# Notebook: a three-helix minibinder on a response regulator receiver domain

## The target and its site

The target is a response regulator receiver protein from Sediminispirochaeta, and the chain used here may be only one domain of it. Receiver domains typically take a phosphoryl group from a partner kinase and pass the signal on.

Target sequence: MQTFILVEPNELFRLGLTLLFRSVGCEVFPVSSGGAAVALMYSREFYDGILMNSNLRTGVNAADAVSMIRSFSQVPILLFDATFHVRPYDSFCCESMPF

The binder is an 88-residue minibinder built from three helices.

Starting binder sequence: SSKEEAVEEFKKALKSLDPDLSEEELDRLAKLLLKFMPKAVEVAKELFKEAKEKGKSAKGIMRAIAEVIRIFYQLRDDMAEFIAQKQQ

Predicted complex (target, then binder):
């Protein structure tokens, strides 16, 4: 079973993505902030990856959250850009770590 | 397998994630997710099956995850009216 932290500030998308990944057999720990993601990393030894919205609106921004996590972990991190423009996928910047 | 069972599962999970949601909000959100989730779930199942056959490498799983997220956000504009009503 794959286990992920999901960092998504938007409540509907956080809930929807959580339900989607659980329906396909993933364990998902949803949080709304980068700080909460860092706290989860301290409280558990292993996650298969972190799925993080690159546009965190409160608290620690995505770049700082990644830096904090990288100070003690090499966990794969996928940053995704989920801006609410009506543009197609070519306006998103989904960056994944090759791991 | 019925839509009614999926709606009830979504409502239960939504309530556990946000206990302040009203029954009306739960029903509307669950039905909205059900409208858009089957397409995303179908793609996710295919991509995760492929990744499993390749030995569940981190690369294969992350690729599948990126595609699922992309498809889910592709439906965002179709959901905009409902999201706006919830914010009111």

The target site is largely greasy. Its helices contribute L12, F13, L15, L17, L19, L20, F21 and V24, with G16 and S23 among them, and its strands add F4, L51, L78, F80 and A82. Acidic E8 and E11 sit at the same site, and loop residues Q2, N10, C26, F92 and C94 complete it. A binder here has to cover a broad nonpolar surface while coping with a few polar and charged groups.

The structures and the binding outcomes below are all calculated, and only experiments could confirm them. The starting binder has no reliable predicted placement on the target, so its contacts cannot be read. It is the first working design, and each new design is compared with whichever working design is current.

## Helices 2 and 3, with a first look at helix 1

The first design carries A40V/Y73S/D77E: a slightly larger aliphatic residue on helix 2, and on helix 3 a small alcohol in place of an aromatic ring and a longer acid in place of a shorter one. It ranks worse than the working design, which stays. Neither version has a dependable pose, so no contact explains the drop. Losing the ring of Y73 could cost nonpolar surface, but the three substitutions are not separated.

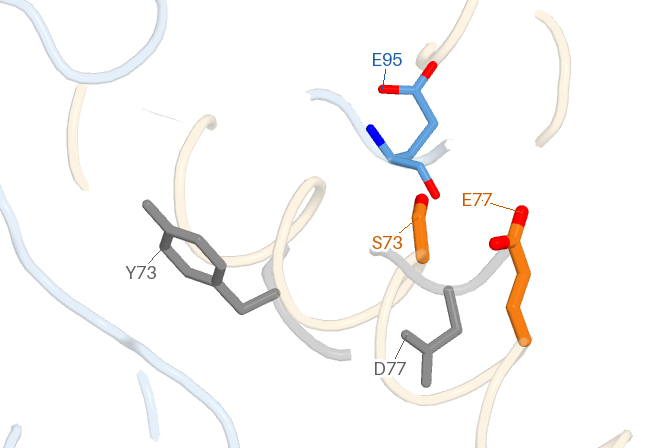
Close-up of Y73S and D77E, with the old binder laid onto the new pose: old side chains gray, new ones orange, and target residue E95 blue. Throughout, dashed lines are the polar contacts of just the one model drawn; the text goes by what most predictions agree on, which may be fewer bonds.

The next design carries F10I/K45L/R76L, which trades an aromatic for a branched aliphatic on helix 1 and replaces one basic residue with leucine on each of helices 2 and 3. It is inferior by the score, and the working design is kept. The placement is again unreliable before and after. Two positive charges and one ring disappear together, so the loss cannot be assigned to any one of them.

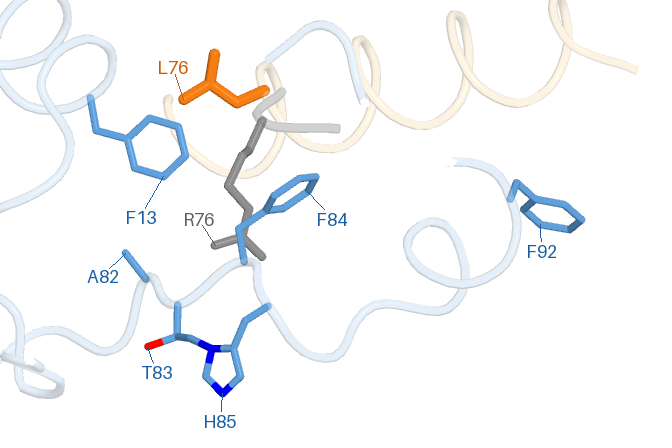
Close-up of R76L, with target residues F13, A82, T83, F84, H85 and F92 drawn.

A single substitution follows on helix 3, A66D, which puts a charged acid where there was a small methyl group. Computed binding goes down, and the working design does not change. With no trustworthy pose on either side, the contacts are silent. A plausible inference is that a negative charge is poorly suited to this position, where alanine is small and uncharged.

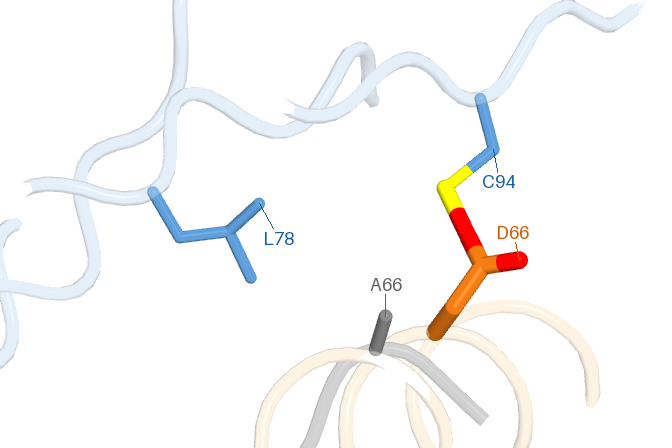
Close-up of A66D, with target residues L78 and C94 drawn.

## Residues 16 and 17 of helix 1, and their neighbors

L17Q exchanges a greasy side chain near the end of helix 1 for a polar amide. The design ranks about level with the working design and is not carried forward. No settled pose exists for either version, so it remains open whether L17 was doing anything at the interface. The even result suggests only that this position does not depend strongly on a nonpolar side chain.

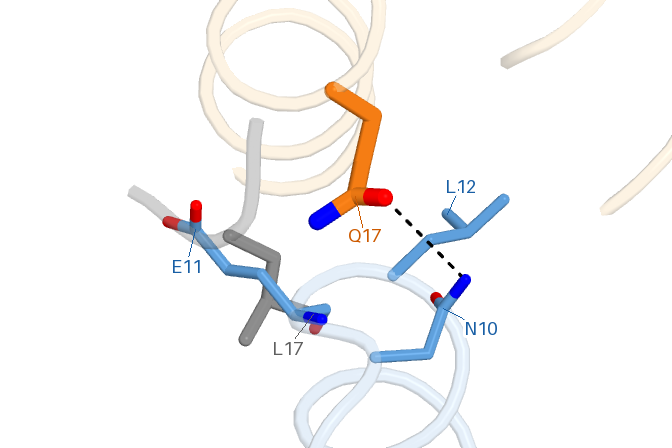
Close-up of L17Q, with the old binder laid onto the new pose and target residues N10, E11 and L12 drawn.

One residue earlier, S16R replaces a small alcohol with a long, positively charged side chain. By the score it is neither better nor worse, and the working design stays in place. The pose is still undefined, so any attraction between the new charge and the target's acids is a possibility rather than an observation.

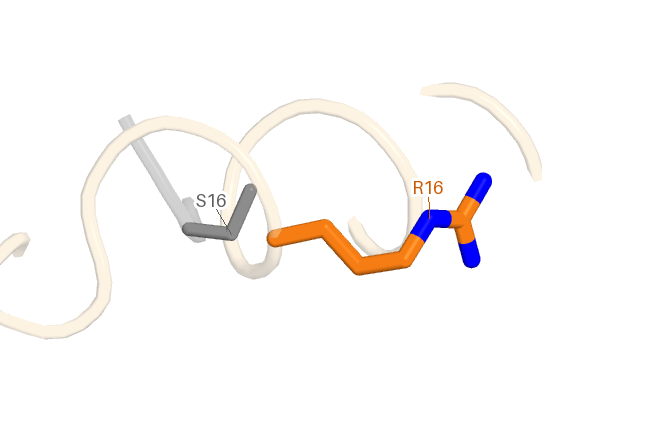
Close-up of S16R, where no target residue is close enough to be drawn.

On helix 2, M37L swaps one nonpolar side chain for another of similar size but different shape. The score barely moves, so M37 is retained. The variant does have a readable contact, L37 against L20 of the target, whereas the working design has none to compare. That contact makes chemical sense, nonpolar against nonpolar, but it brings no predicted gain.

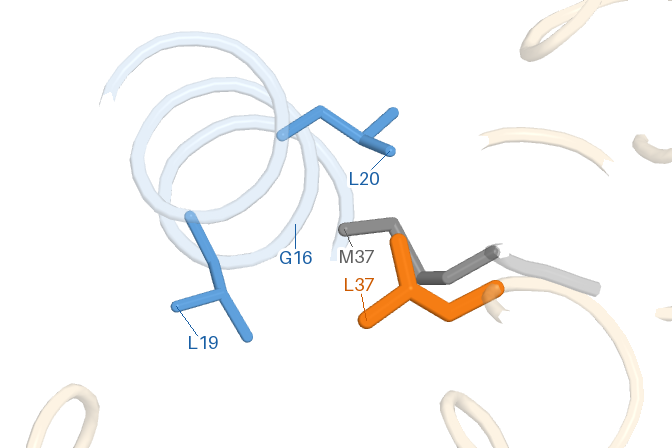
Close-up of M37L, with target residues G16, L19 and L20 drawn.

The next design combines S16R/L17Q/R76M/A80S: the two helix 1 substitutions already seen singly, a basic residue turned into a flexible nonpolar one on helix 3, and a small alcohol in place of alanine further along. It is far superior by the score and becomes the working design. A clear pose now appears. R16 lies against E11 and forms a salt bridge with it, Q17 makes slight contact with N10 and L12, and M76 rests on L12 and F13, while S80 has no stable contact. Opposite charges at 16 and nonpolar contact at 76 are reasonable contributors, by inference. S16R and L17Q each changed little alone, so the gain may lie in the other two substitutions or in the combination.

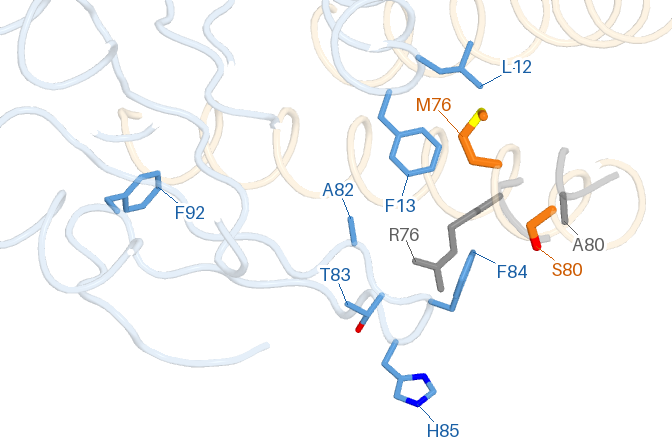
Close-up of R76M and A80S, with target residues L12, F13, A82, T83, F84, H85 and F92 drawn.

## Helix 2 at residue 44

A44N replaces a methyl group with a larger, polar amide. The design ranks worse, and A44 stays. Both side chains make only light contact with L20 and V24 of the target, but the whole pose shifts, and M62 on helix 3 picks up a contact with L51. That extra contact does not rescue the score. A likely reason is that a bulkier polar group is a poor neighbor for two aliphatic residues.

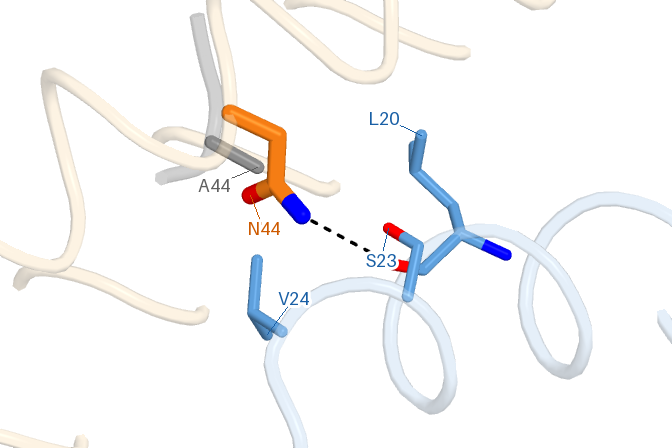
Close-up of A44N, with target residues L20, S23 and V24 drawn.

## The face of helix 3, with residues 13 and 52

Y73F removes a single hydroxyl and keeps the aromatic ring. The result is about even, so Y73 remains in the working design. The tyrosine hydrogen-bonds to E8 and sits against F13, L17, F80 and A82; the phenylalanine loses the hydrogen bond and keeps all four nonpolar contacts. The inference is that the ring matters more here than the hydroxyl.

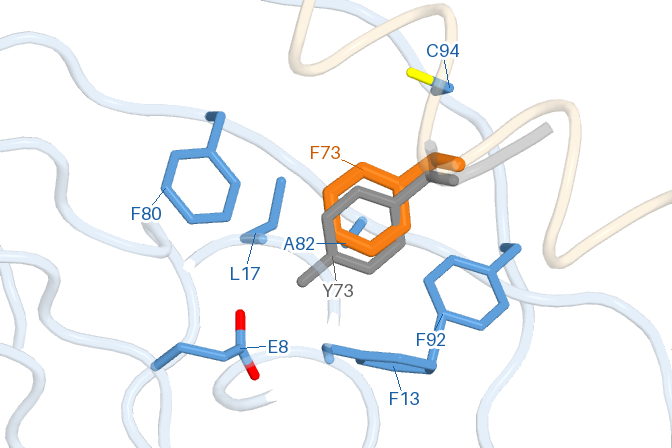
Close-up of Y73F, with target residues E8, F13, L17, F80, A82, F92 and C94 drawn.

I65V shortens a branched aliphatic side chain by one carbon. Computed binding goes up, and V65 enters the working design. Isoleucine and valine touch the same target residues, F4, F21 and L51, so the list of contacts does not account for the improvement. The slightly smaller side chain may simply fit better among them, though that is a guess.

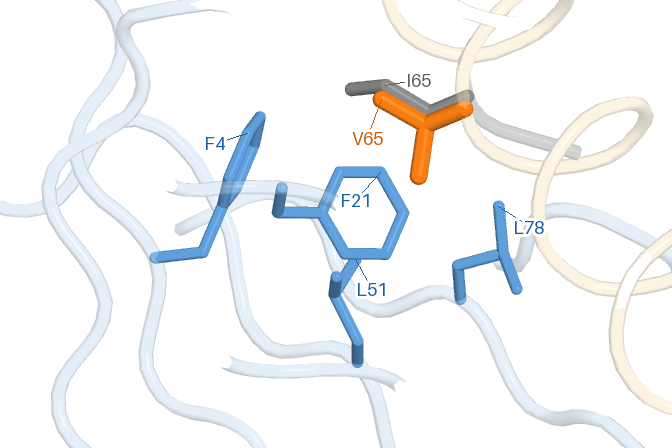
Close-up of I65V, with target residues F4, F21, L51 and L78 drawn.

The following design joins A13V/K52Y/Y73F: a larger aliphatic residue on helix 1, an aromatic in place of a basic residue on helix 2, and the hydroxyl removal at 73 once more. It ranks better and becomes the working design. V13 holds the contacts A13 had with E11 and L12, Y52 gains a slight touch on Q2, and F73 again gives up the hydrogen bond to E8 while keeping its nonpolar contacts. Elsewhere, R16 no longer lies against E11 and A40 no longer meets L20. Y73F was neutral alone in an earlier background, which points toward the other two substitutions or the combination without settling it.

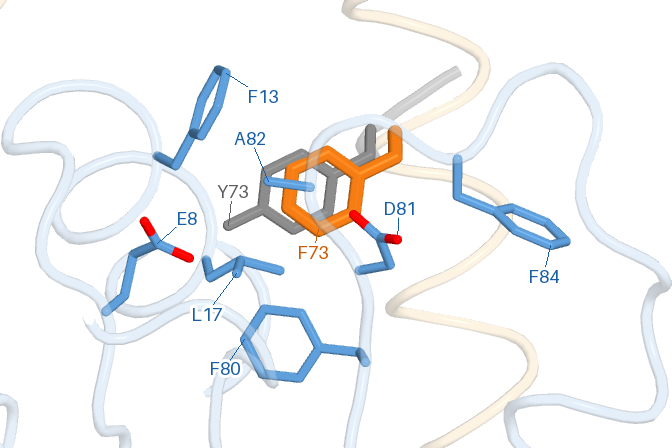
Close-up of Y73F, with target residues E8, F13, L17, F80, D81, A82 and F84 drawn.

Next come I69M/F72E/D77S, all on helix 3: an aliphatic exchanged for a more flexible one, an aromatic for an acid, and an acid for a small alcohol. The design is far worse by the score and is set aside. In the working design, I69 rests on F21 and F80, and F72 on F13, G16, L17 and L20, while D77 has no stable contact. None of this survives, because the variant has no reliable pose. F72E is the natural suspect, since it puts a negative charge against a nonpolar surface, but the substitutions were not tested apart.

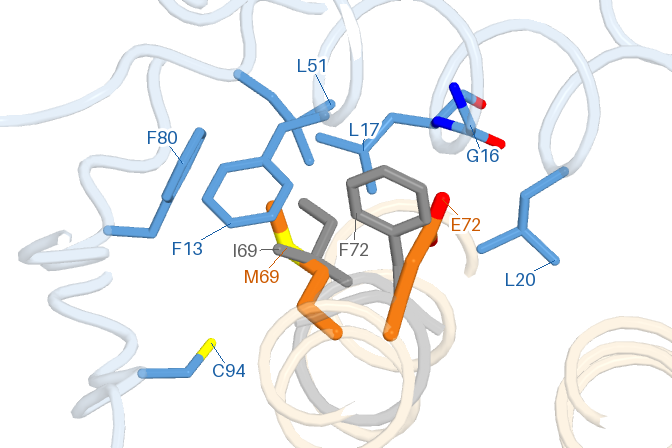
Close-up of F72E and I69M, with target residues F13, G16, L17, L20, L51, F80 and C94 drawn.

## Residue 44 once more, and positions around the main contacts

A44Q places a longer amide at the helix 2 position met earlier. It ranks far worse, and A44 is kept. The alanine's light contact with L20 and V24 gives way to a complex with no dependable placement. As with asparagine, the likely problem is a larger polar side chain beside aliphatic neighbors.

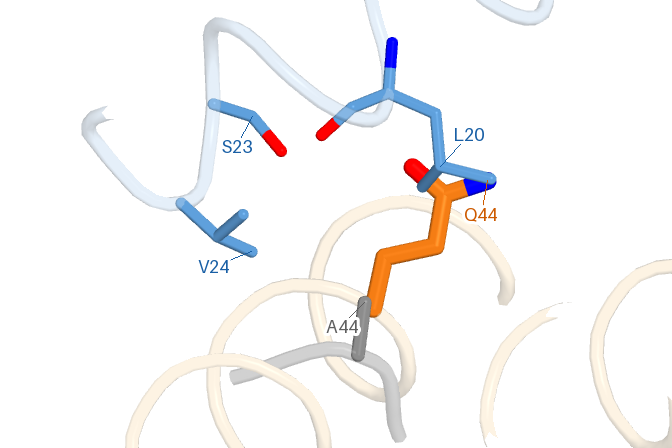
Close-up of A44Q, with the variant laid onto the earlier design's pose and target residues L20, S23 and V24 drawn.

E67D shortens an acid on helix 3 by one carbon and keeps its charge. It makes no real difference to the ranking, and E67 stays. Neither side chain has a stable contact with the target, which fits the flat result.

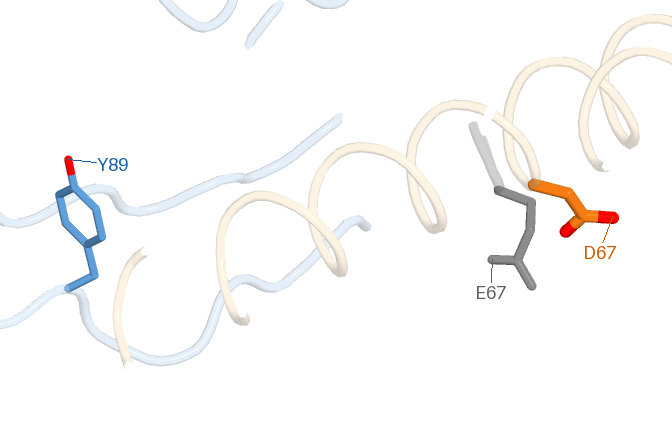
Close-up of E67D, with target residue Y89 drawn.

A66S adds a hydroxyl at the position where aspartate was tried before. The two designs score much alike, and A66 stays. Alanine and serine each graze L78 of the target. The small size and lack of charge they share may be why the exchange is tolerated.

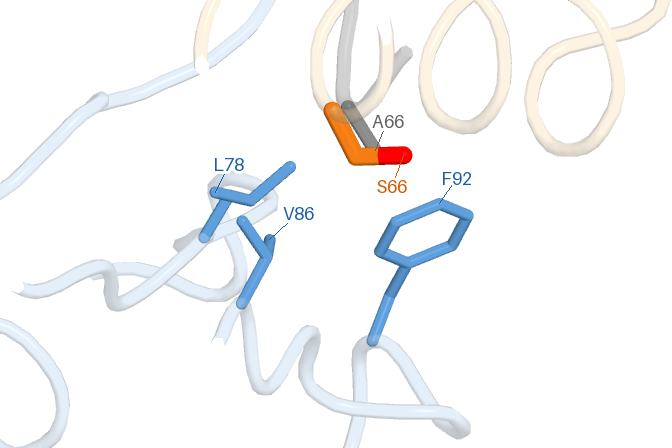
Close-up of A66S, with target residues L78, V86 and F92 drawn.

P38K replaces a proline within helix 2 with a long basic residue. The design is superior by the score and is carried forward. Neither P38 nor K38 has a stable contact with the target, yet nearby residues gain some: L33 with L12, M37 with G16, and A40 with L20. Proline lacks the backbone hydrogen that helices normally use for hydrogen bonding, so lysine may let this stretch settle better against the target.

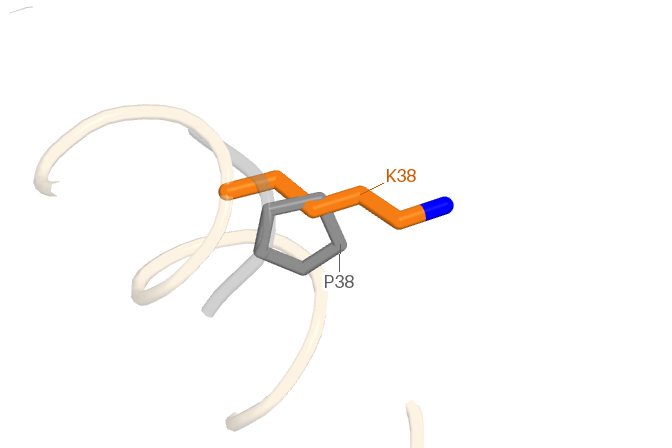
Close-up of P38K, where no target residue is close enough to be drawn.

## What this target wants from a binder

The design carrying P38K is the best overall, and it ranks far better than the starting binder, with a confident predicted interface.

Final binder sequence: SSKEEAVEEFKKVLKRQDPDLSEEELDRLAKLLLKFMKKAVEVAKELFKEAYEKGKSAKGIMRAVAEVIRIFFQLMDDMSEFIAQKQQ

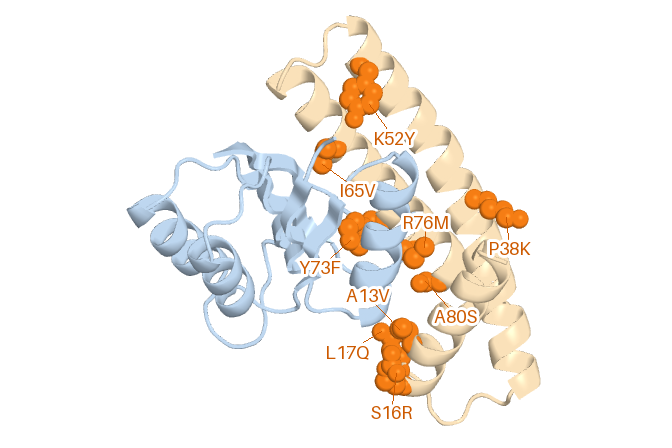
The whole final complex, with the target pale blue, the binder pale orange, and side chains that differ from the start shown as orange spheres.

The predictions favor a binder that covers the greasy site with nonpolar side chains from all three helices. Helix 3 carries much of it: V65 meets F4, F21 and L51; V68 meets L20 and F21; I69 meets F21 and F80; F72 covers F13, G16, L17 and L20; and F73 covers F13, L17, F80 and A82. Position 73 suits an aromatic ring, with or without the hydroxyl. At 65, valine is preferred to isoleucine.

Helix 2 adds M37 on G16 and L20, V41 on L20 and S23, and F48 on F21, V24 and C26. Position 44 should stay small, since both amides tried there are expected to hurt. Lysine is favored over proline at 38, apparently through its neighbors rather than through contact of its own.

On helix 1, F10 meets L12, L15 and L19, and V13 rests on E11 and L12. R16 offers a charge partner for E11, although arginine alone gave no gain in the starting binder. M76, on helix 3, reaches F13, but its benefit was seen only in combination.

The predictions advise against an acid at 66, where alanine and serine do equally well. An acid at 72 also looks unwise, though that rests on a combined design. Position 67 tolerates either acid, as expected for a residue with no stable contact.